# A nanobody against an archaeal RNA-binding protein

The starting design was a 113-residue nanobody (VHH), modelled against an archaeal RNA-binding protein, or possibly one domain of it.

Target: MRGARKMRIARRMASQSPTIRIGKAGITQGLVDEVSKQLDKRRVVKLRVLKSFLAEKTVEDVAADLARKTGSTLVEVRGHTFVLYRRRRLARRSK

Starting nanobody: QVQLQESGGGLVQPGGSLRLSCAASGTTISNTVMGWYRQAPGKERELVASIYGLDGTRYAESVEGRFTISRDNVKNTLYLQMNSLKPEDTAMYYCRDYTTSSWGQGTQVTVSS

Computed backbone of the complex, before any changes:
Amino acid sequence: MRGARKMRIARRMASQSPTIRIGKAGITQGLVDEVSKQLDKRRVVKLRVLKSFLAEKTVEDVAADLARKTGSTLVEVRGHTFVLYRRRRLARRSK
Amino acid sequence: QVQLQESGGGLVQPGGSLRLSCAASGTTISNTVMGWYRQAPGKERELVASIYGLDGTRYAESVEGRFTISRDNVKNTLYLQMNSLKPEDTAMYYCRDYTTSSWGQGTQVTVSS
């Protein structure tokens, strides 16, 4: 049930948004920060892993690592691309 | 420490079915990326199926439609239901946790008349 809804969101994201590329530098802190910023803004992010990085890791390896580092959920894998989802977090620190 | 223990292999005739299990300890497998691999004698280990956070799945073309990966979050156990088994499915089957890059010890599946 919830998987079907999140798959629909992932589908819409794949058709409507730019793709963040993961290149030879891999998963840097800068990438984690940018992905987290996009997740806060849009709840979903689409990523593409360049072939040179996949010589040493699978798409599943890369996606699992980035999902853990951003506190997000892997919701779709297709070829060398994947989609992460994170529910929008409320900002409780505002005064 | 993460430990993965496969079971459920055995000898079956062509067309038969088996369900493999992978009991995980030292980690929680819900919402993680997990996979099943197999290695036939003299061949490289190959991905058979993977499962990810919302129970999305991927299958090798050679097994799609015959095998089903799933998990039970209460038992912390990953499964591979294998139907319509063929002699070419004969291999040692391994469970993998992608988050820690951990592997199980393997369970043998032999499909022979």
């Amino acid at each position: 049930m919830r998987g079907a809804r999140k798959m629909r969101i992932a589908r819409r994201m794949a058709s409507q948004s730019p793709t963040i590329r993961i290149g030879k530098a891999g998963i840097t802190q800068g990438l984690v920060d940018e992905v987290s910023k996009q997740l806060d803004k849009r709840r979903v992010v689409k990523l593409r892993v360049l072939k040179s990085f996949l010589a040493e890791k699978t798409v599943e390896d890369v996606a699992a690592d980035l999902a853990r580092k951003t506190g997000s959920t892997l919701v779709e894998v297709r070829g060398h691309t994947f989609v992460l989802y994170r529910r929008r977090r409320l900002a409780r620190r505002s005064k | 420490q993460v430990q993965l223990q496969e079971s459920g292999g055995g000898l079956v005739q062509p067309g038969g079915s088996l369900r493999l299990s992978c009991a995980a300890s030292g980690t929680t497998i819900s919402n993680t990326v997990m996979g099943w691999y197999r290695q036939a004698p003299g061949k490289e280990r190959e991905l058979v199926a993977s499962i990810y956070g919302l129970d999305g799945t991927r299958y090798a073309e050679s097994v799609e439609g015959r095998f089903t990966i799933s998990r039970d979050n209460v038992k912390n156990t990953l499964y591979l239901q294998m139907n319509s088994l063929k002699p070419e499915d004969t291999a040692m089957y391994y469970c993998r946790d992608y988050t820690t890059s951990s592997w199980g010890q393997g369970t043998q599946v032999t499909v022979s008349s």

Numbering is sequential along each chain and follows no antibody scheme. The nanobody sat across a helix and a neighbouring strand of the target. In CDR2, Ser50 hydrogen-bonded to the target's helical Glu60, while Arg58 formed a salt bridge with that glutamate and touched Val77. Its Tyr52 lay along the target strand from Leu74 to Val77, and Leu54 reached the target's Lys6. Val33, in CDR1, rested against the target's Glu60, Ala64 and Leu74. In CDR3, Arg96 paired with the target's Asp61, and Tyr98 covered Glu60 and Asp61.

All structures and binding effects described here came from computational prediction, not from experiments. Each candidate changed the nanobody and was compared with the parent, the best design up to that point.

## Glycine 53 to asparagine

Changing glycine 53 to asparagine left predicted binding about level, and the parent was kept. This CDR2 glycine had grazed the target's Thr73 and Leu74, and asparagine only brushed Leu74. The nanobody's Tyr52 gained a hydrogen bond and contact with Glu60 but left Val75 and Glu76, while Val33 lost Glu60. These exchanges may have cancelled out.

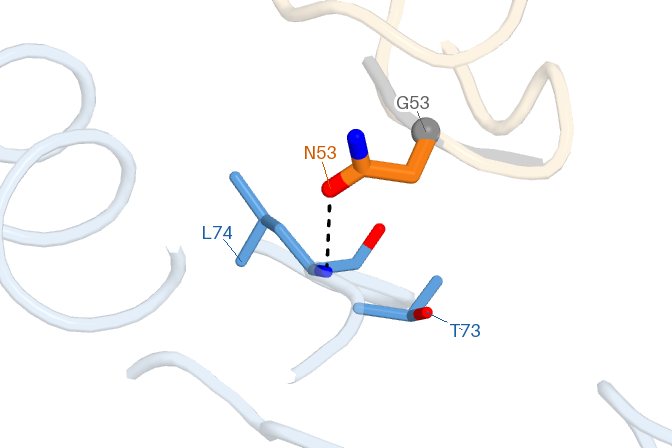
Glycine 53 to asparagine near the target's Thr73 and Leu74, with the old side chain gray, the new one orange and target residues blue. The close-ups each come from a single predicted structure, whose polar contacts are dashed; the discussion ignores those that don't recur across predictions.

## Tyrosine 52 to glutamine

The candidate with tyrosine 52 changed to glutamine underperformed in silico. Where the ring had spanned the target's Leu74 to Val77, glutamine held only Val77, hydrogen-bonding to its backbone. The pose shifted and formed new hydrogen bonds to the target's Asp61 and Glu76, but the nanobody's Val33 and Tyr98 lost helix contacts. Scattered polar bonds apparently could not replace a broad aromatic surface.

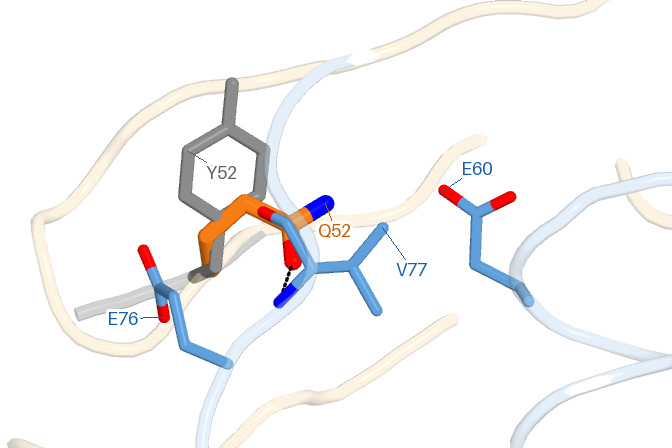
Tyrosine 52 to glutamine by the target's Glu60, Glu76 and Val77, with the old binder overlaid on the new pose.

## Valine 33 to asparagine and arginine 96 to asparagine

Changing valine 33 to asparagine together with arginine 96 to asparagine gave a far poorer predicted binder. The nanobody could no longer be placed reliably. The pair removed both a nonpolar side chain against the target's Ala64 and Leu74 and the salt bridge to Asp61, so neither change could be blamed individually.

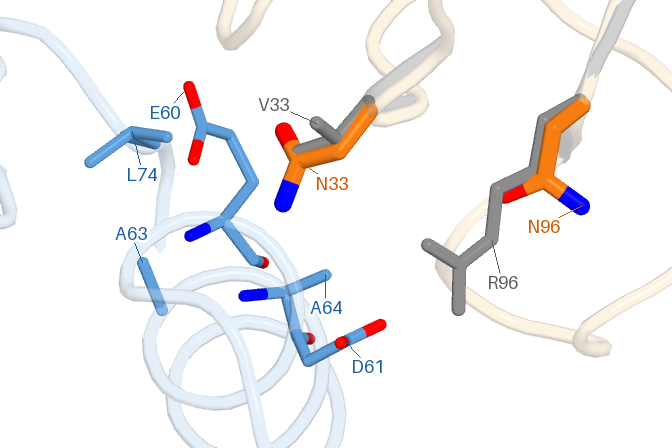
Valine 33 and arginine 96 each changed to asparagine, overlaid on the earlier pose near the target's Glu60, Asp61, Ala64 and Leu74.

## Arginine 58 to glutamate

With arginine 58 changed to glutamate, the modelled interaction became much weaker, and no dependable pose emerged. Arginine had paired with the target's Glu60 and leaned on Val77. Reversing the charge would put two carboxylates close together, plausibly turning attraction into repulsion.

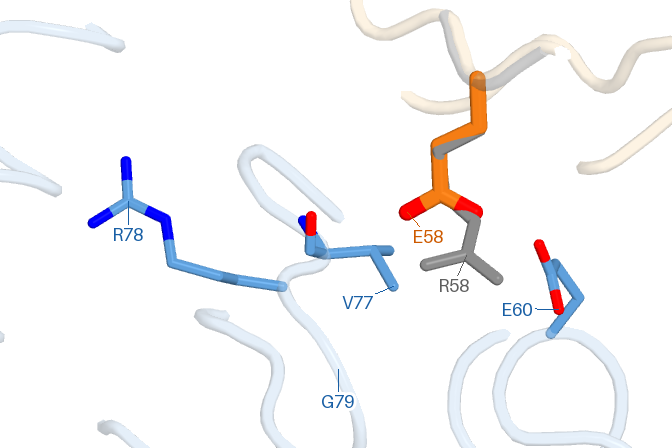
Arginine 58 to glutamate, overlaid on the earlier pose beside the target's Glu60 and Val77.

## Arginine 58 to phenylalanine

Arginine 58 to phenylalanine underperformed badly in silico, leaving the binding position uncertain. A ring might suit the target's Val77, but it offered no charge to Glu60. This suggested that losing the salt bridge was costly even without repulsion.

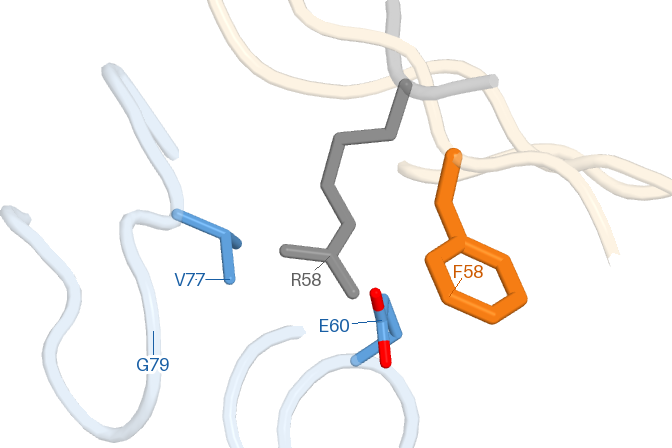
Arginine 58 to phenylalanine, shown with the target's Glu60, Val77 and Gly79.

## Arginine 58 to methionine

A much poorer predicted binder came from changing arginine 58 to methionine, with no trustworthy pose. Methionine resembles arginine's long, flexible stem without its charged tip. Nonpolar reach toward the target's Val77 therefore seemed insufficient without a partner for Glu60.

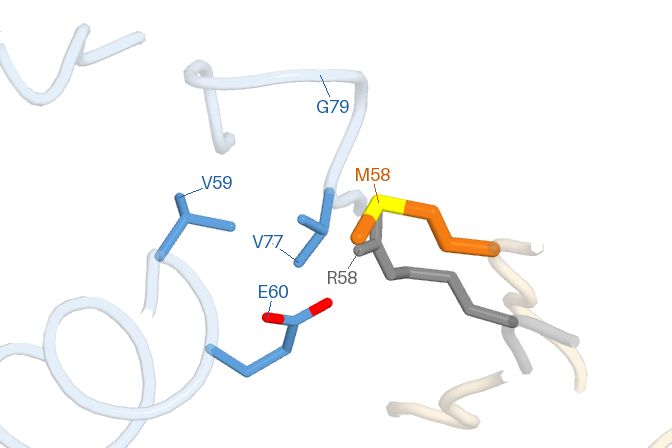
Arginine 58 to methionine, shown with the target's Val59, Glu60 and Val77.

## Glycine 53 to glutamate

Glycine 53 to glutamate weakened the modelled interaction. Unlike glycine, the glutamate made firm contact with the target's Thr73 and hydrogen-bonded to the Leu74 backbone. The nanobody's Tyr52 also gained a hydrogen bond to Glu60, but Val33 came away from Glu60 and Ala64. Gains on the strand may have been outweighed by a looser fit on the helix.

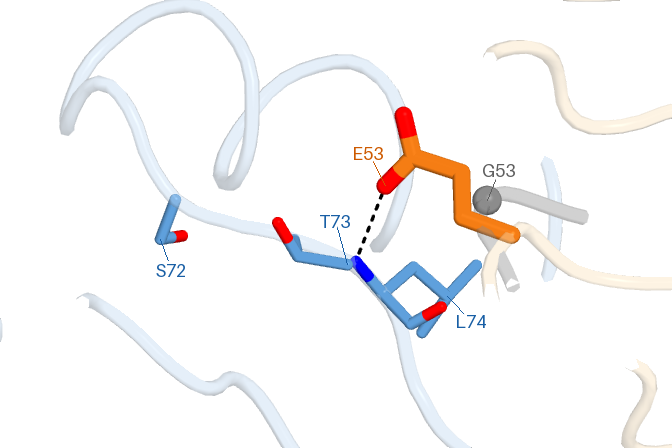
Glycine 53 to glutamate beside the target's Ser72, Thr73 and Leu74.

## Arginine 58 to glutamine

When arginine 58 was changed to glutamine, the candidate underperformed by a wide margin in silico and had no well-defined pose. Glutamine can donate hydrogen bonds, but it is shorter and neutral. Polarity alone apparently could not stand in for the salt bridge to the target's Glu60.

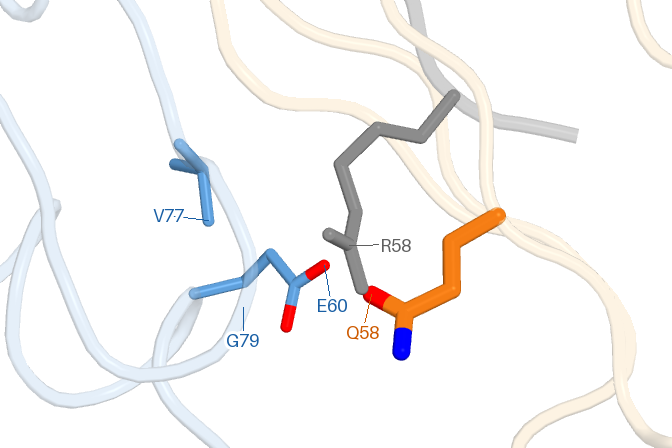
Arginine 58 to glutamine, shown with the target's Glu60, Val77 and Gly79.

## Valine 33 to leucine

Valine 33 to leucine made a poorer predicted binder. Leucine kept the target's Glu60 and Leu74 but lost Ala64. The nanobody's framework residues Tyr37 and Leu47 gained contacts with Asp61 and Glu60, respectively, while Tyr52 left Leu74 and Tyr98 left Asp61. The longer side chain probably disturbed a snug fit between helix and strand.

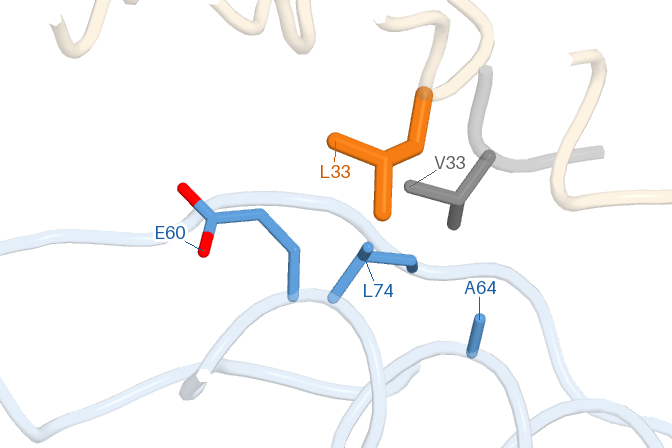
Valine 33 to leucine among the target's Glu60, Ala64 and Leu74.

## Serine 50 to arginine and leucine 54 to valine

The modelled interaction weakened sharply on changing serine 50 to arginine and leucine 54 to valine, and the pose became unreliable. Serine had hydrogen-bonded to the target's Glu60, and leucine had touched Lys6. Arginine may have crowded Glu60, or valine may have lacked reach, but the paired test could not separate these effects.

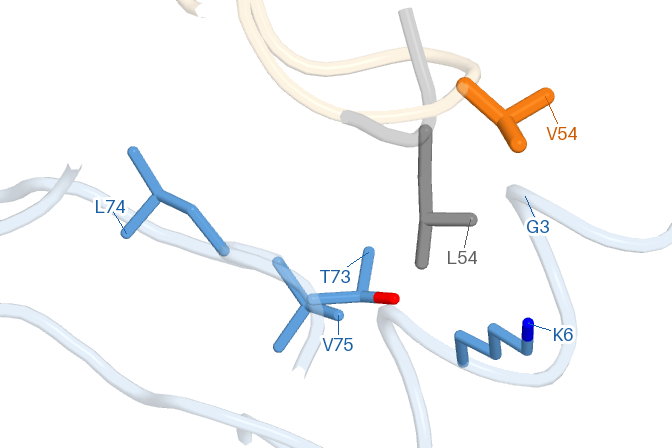
Leucine 54 to valine, overlaid on the earlier pose near the target's Gly3, Lys6 and Val75.

## Arginine 96 to histidine

Arginine 96 to histidine outperformed the starting design in silico and became the parent. The salt bridge to the target's Asp61 disappeared, and histidine made no lasting target contact. The contacts did not explain the gain, but they showed that this salt bridge was dispensable in the model.

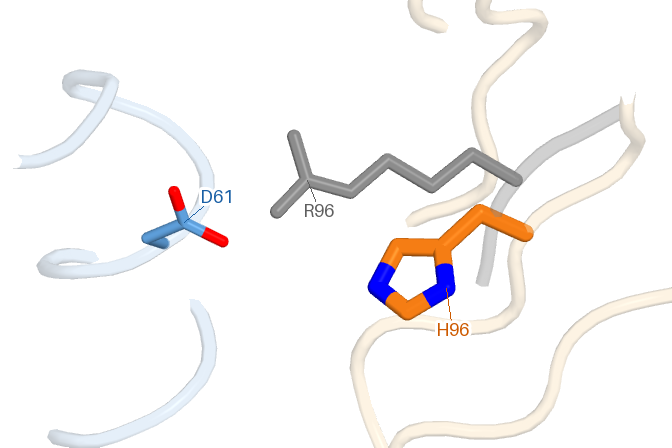
Arginine 96 to histidine near the target's Asp61.

## Tyrosine 52 to asparagine

Changing tyrosine 52 to asparagine produced a poorer predicted binder than the new parent. Asparagine preserved a hydrogen bond that tyrosine made in this parent to the target's Val77 backbone, but of the ring's other contacts it kept only Glu76. The pose moved: the nanobody's Val33 slid from helix to strand, Asn31 met Met7, and Gly53 lost a backbone hydrogen bond with Leu74. As with glutamine, the missing ring seemed to unseat the interface.

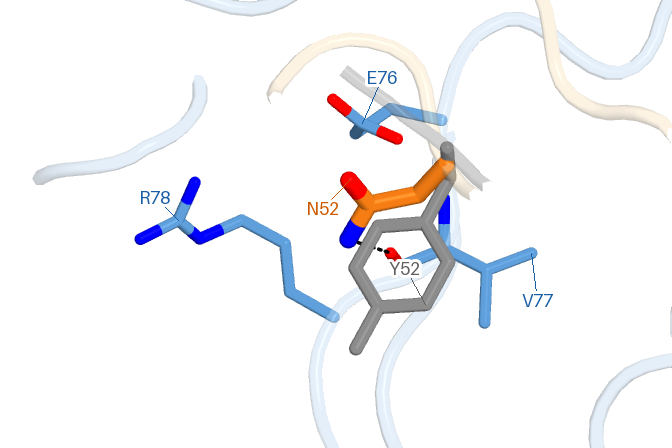
Tyrosine 52 to asparagine by the target's Glu76, Val77 and Arg78, with the old binder overlaid on the new pose.

## Arginine 58 to tryptophan

Arginine 58 to tryptophan greatly weakened the modelled interaction, and no convincing placement was found. The large ring could not replace arginine's charge pairing with the target's Glu60, whatever surface it offered Val77. Acidic, polar, aliphatic and aromatic replacements had all removed the positive charge, making that the likeliest common cause.

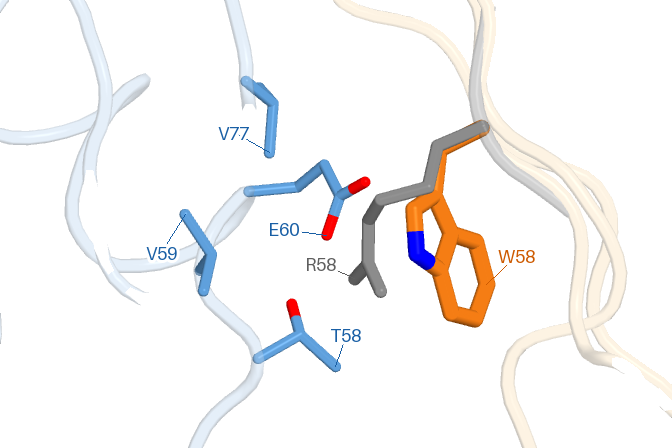
Arginine 58 to tryptophan, overlaid on the earlier pose near the target's Thr58, Glu60 and Val77.

## Leucine 54 to tryptophan

Leucine 54 to tryptophan was a better predicted binder and was carried forward alongside His96. In the parent, leucine had touched just the target's Gly3. Tryptophan nestled against Lys6, Met7 and Ala10 on a helix and Val75 and Tyr85 on the strands. Its broad ring probably helped by covering a largely nonpolar patch that leucine had left unfilled.

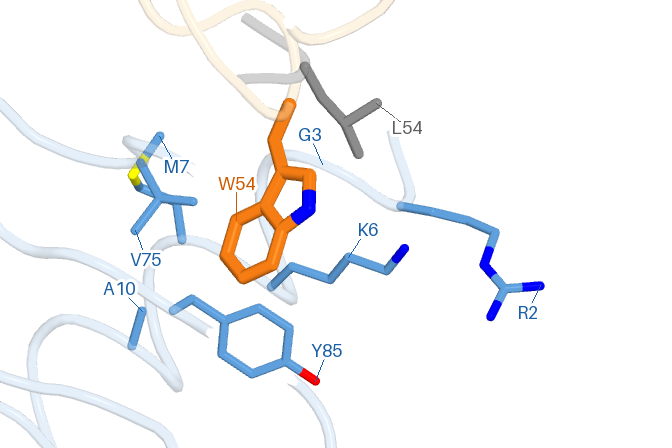
Leucine 54 to tryptophan among the target's Lys6, Met7, Ala10, Val75 and Tyr85.

## Asparagine 31 to glutamate

With asparagine 31 changed to glutamate, the candidate underperformed in silico. This CDR1 asparagine had only skimmed the target's Thr73, and glutamate found no consistent partner. So small a contact change did not readily account for the decline.

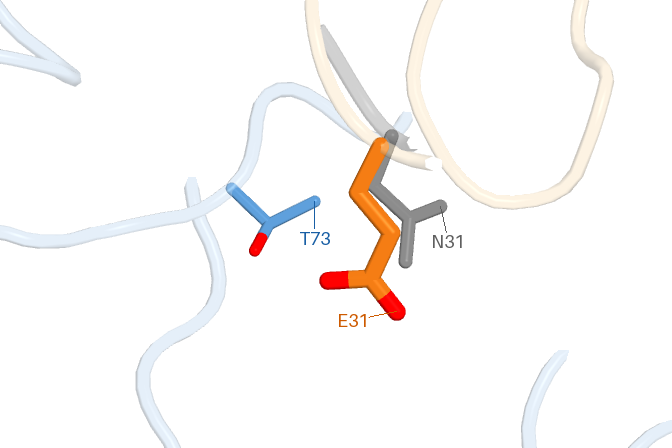
Asparagine 31 to glutamate near the target's Thr73.

## Glycine 56 to glutamine and tyrosine 98 to phenylalanine

Glycine 56 to glutamine, combined with tyrosine 98 to phenylalanine, strengthened the modelled interaction, and this candidate became the parent. Glutamine settled against the target's Met7, which glycine had scarcely reached. Phenylalanine stayed on Glu60 and Asp61 but gave up tyrosine's contact with Ala64, and the nanobody's Thr99 gained contact with Arg68. Added coverage at these edges may have helped, though neither change was tested alone.

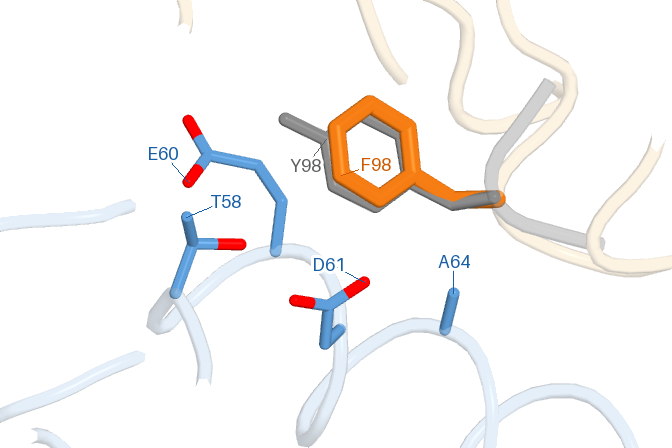
Tyrosine 98 to phenylalanine beside the target's Glu60, Asp61 and Ala64.

## Tyrosine 52 to arginine

A far poorer predicted binder resulted from changing tyrosine 52 to arginine, and its pose was unresolved. Despite the target's nearby Glu76, a flexible positive side chain did not replace the ring lying along Leu74 to Val77. Together with the glutamine and asparagine results, this pointed to a need for a flat, largely nonpolar surface.

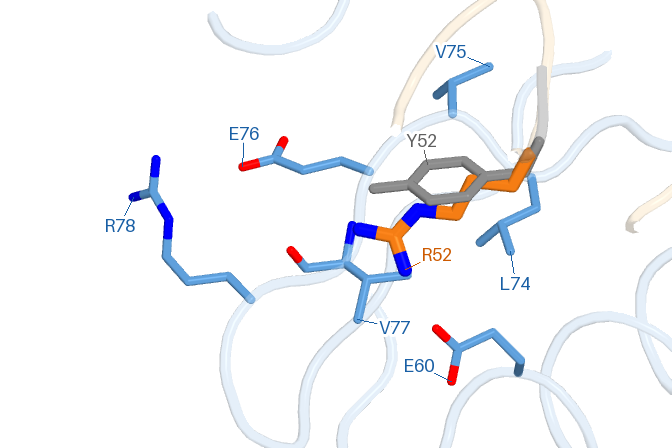
Tyrosine 52 to arginine, overlaid on the earlier pose along the target's Leu74 to Arg78.

## Serine 50 to glycine

Serine 50 to glycine heavily underperformed the parent in silico. Serine's hydrogen bond to the target's Glu60 vanished, and glycine made no stable contact. The nanobody's Tyr52 bonded to Glu60 instead but left Val75 and Glu76, while Leu47 lost Thr58. The small hydroxyl probably satisfied Glu60 in a way that left the tyrosine free to cover the strand.

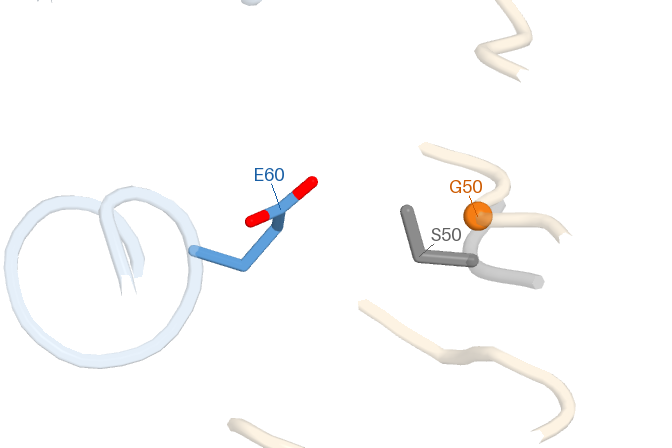
Serine 50 to glycine beside the target's Glu60.

## The resulting design

The best design combined leucine 54 to tryptophan, glycine 56 to glutamine, arginine 96 to histidine and tyrosine 98 to phenylalanine. It was a far better predicted binder than the start, with a confidently modelled interface.

Final nanobody: QVQLQESGGGLVQPGGSLRLSCAASGTTISNTVMGWYRQAPGKERELVASIYGWDQTRYAESVEGRFTISRDNVKNTLYLQMNSLKPEDTAMYYCHDFTTSSWGQGTQVTVSS

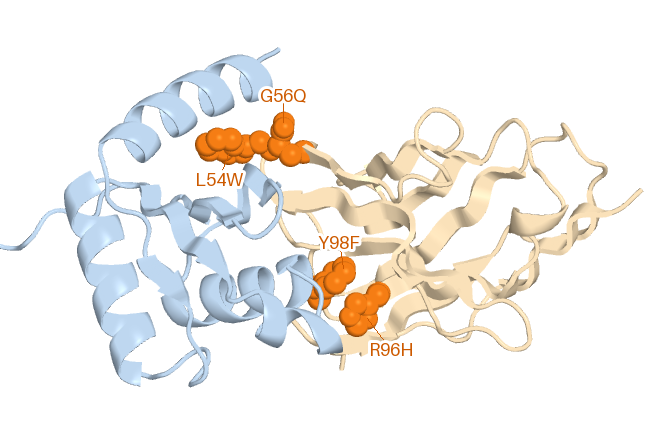
The whole final complex, with the target pale blue, the nanobody pale orange and side chains that differ from the start as orange spheres.

## What the target wants from a binder

The predictions favored an interface centred on the target's Glu60, held by a positive arginine at nanobody position 58 and a small hydrogen-bonding serine at 50. They favored tyrosine at 52 along the target's Leu74 to Val77, and compact valine at 33 against Ala64 and Leu74. Glycine sufficed at 53, where the final backbone hydrogen-bonded to Leu74. The target's patch around Met7, Ala10, Val75 and Tyr85 rewarded a large aromatic side chain, tryptophan, at 54. Histidine was preferred to arginine at 96, and Gln56 and Phe98 were supported only as a pair.

The predictions argued against removing the positive charge at 58, the hydroxyl at 50 or the ring at 52, lengthening 33 to leucine, and placing glutamate at 31 or 53. New hydrogen bonds generally did not pay when the fit across the target's helix and strand loosened.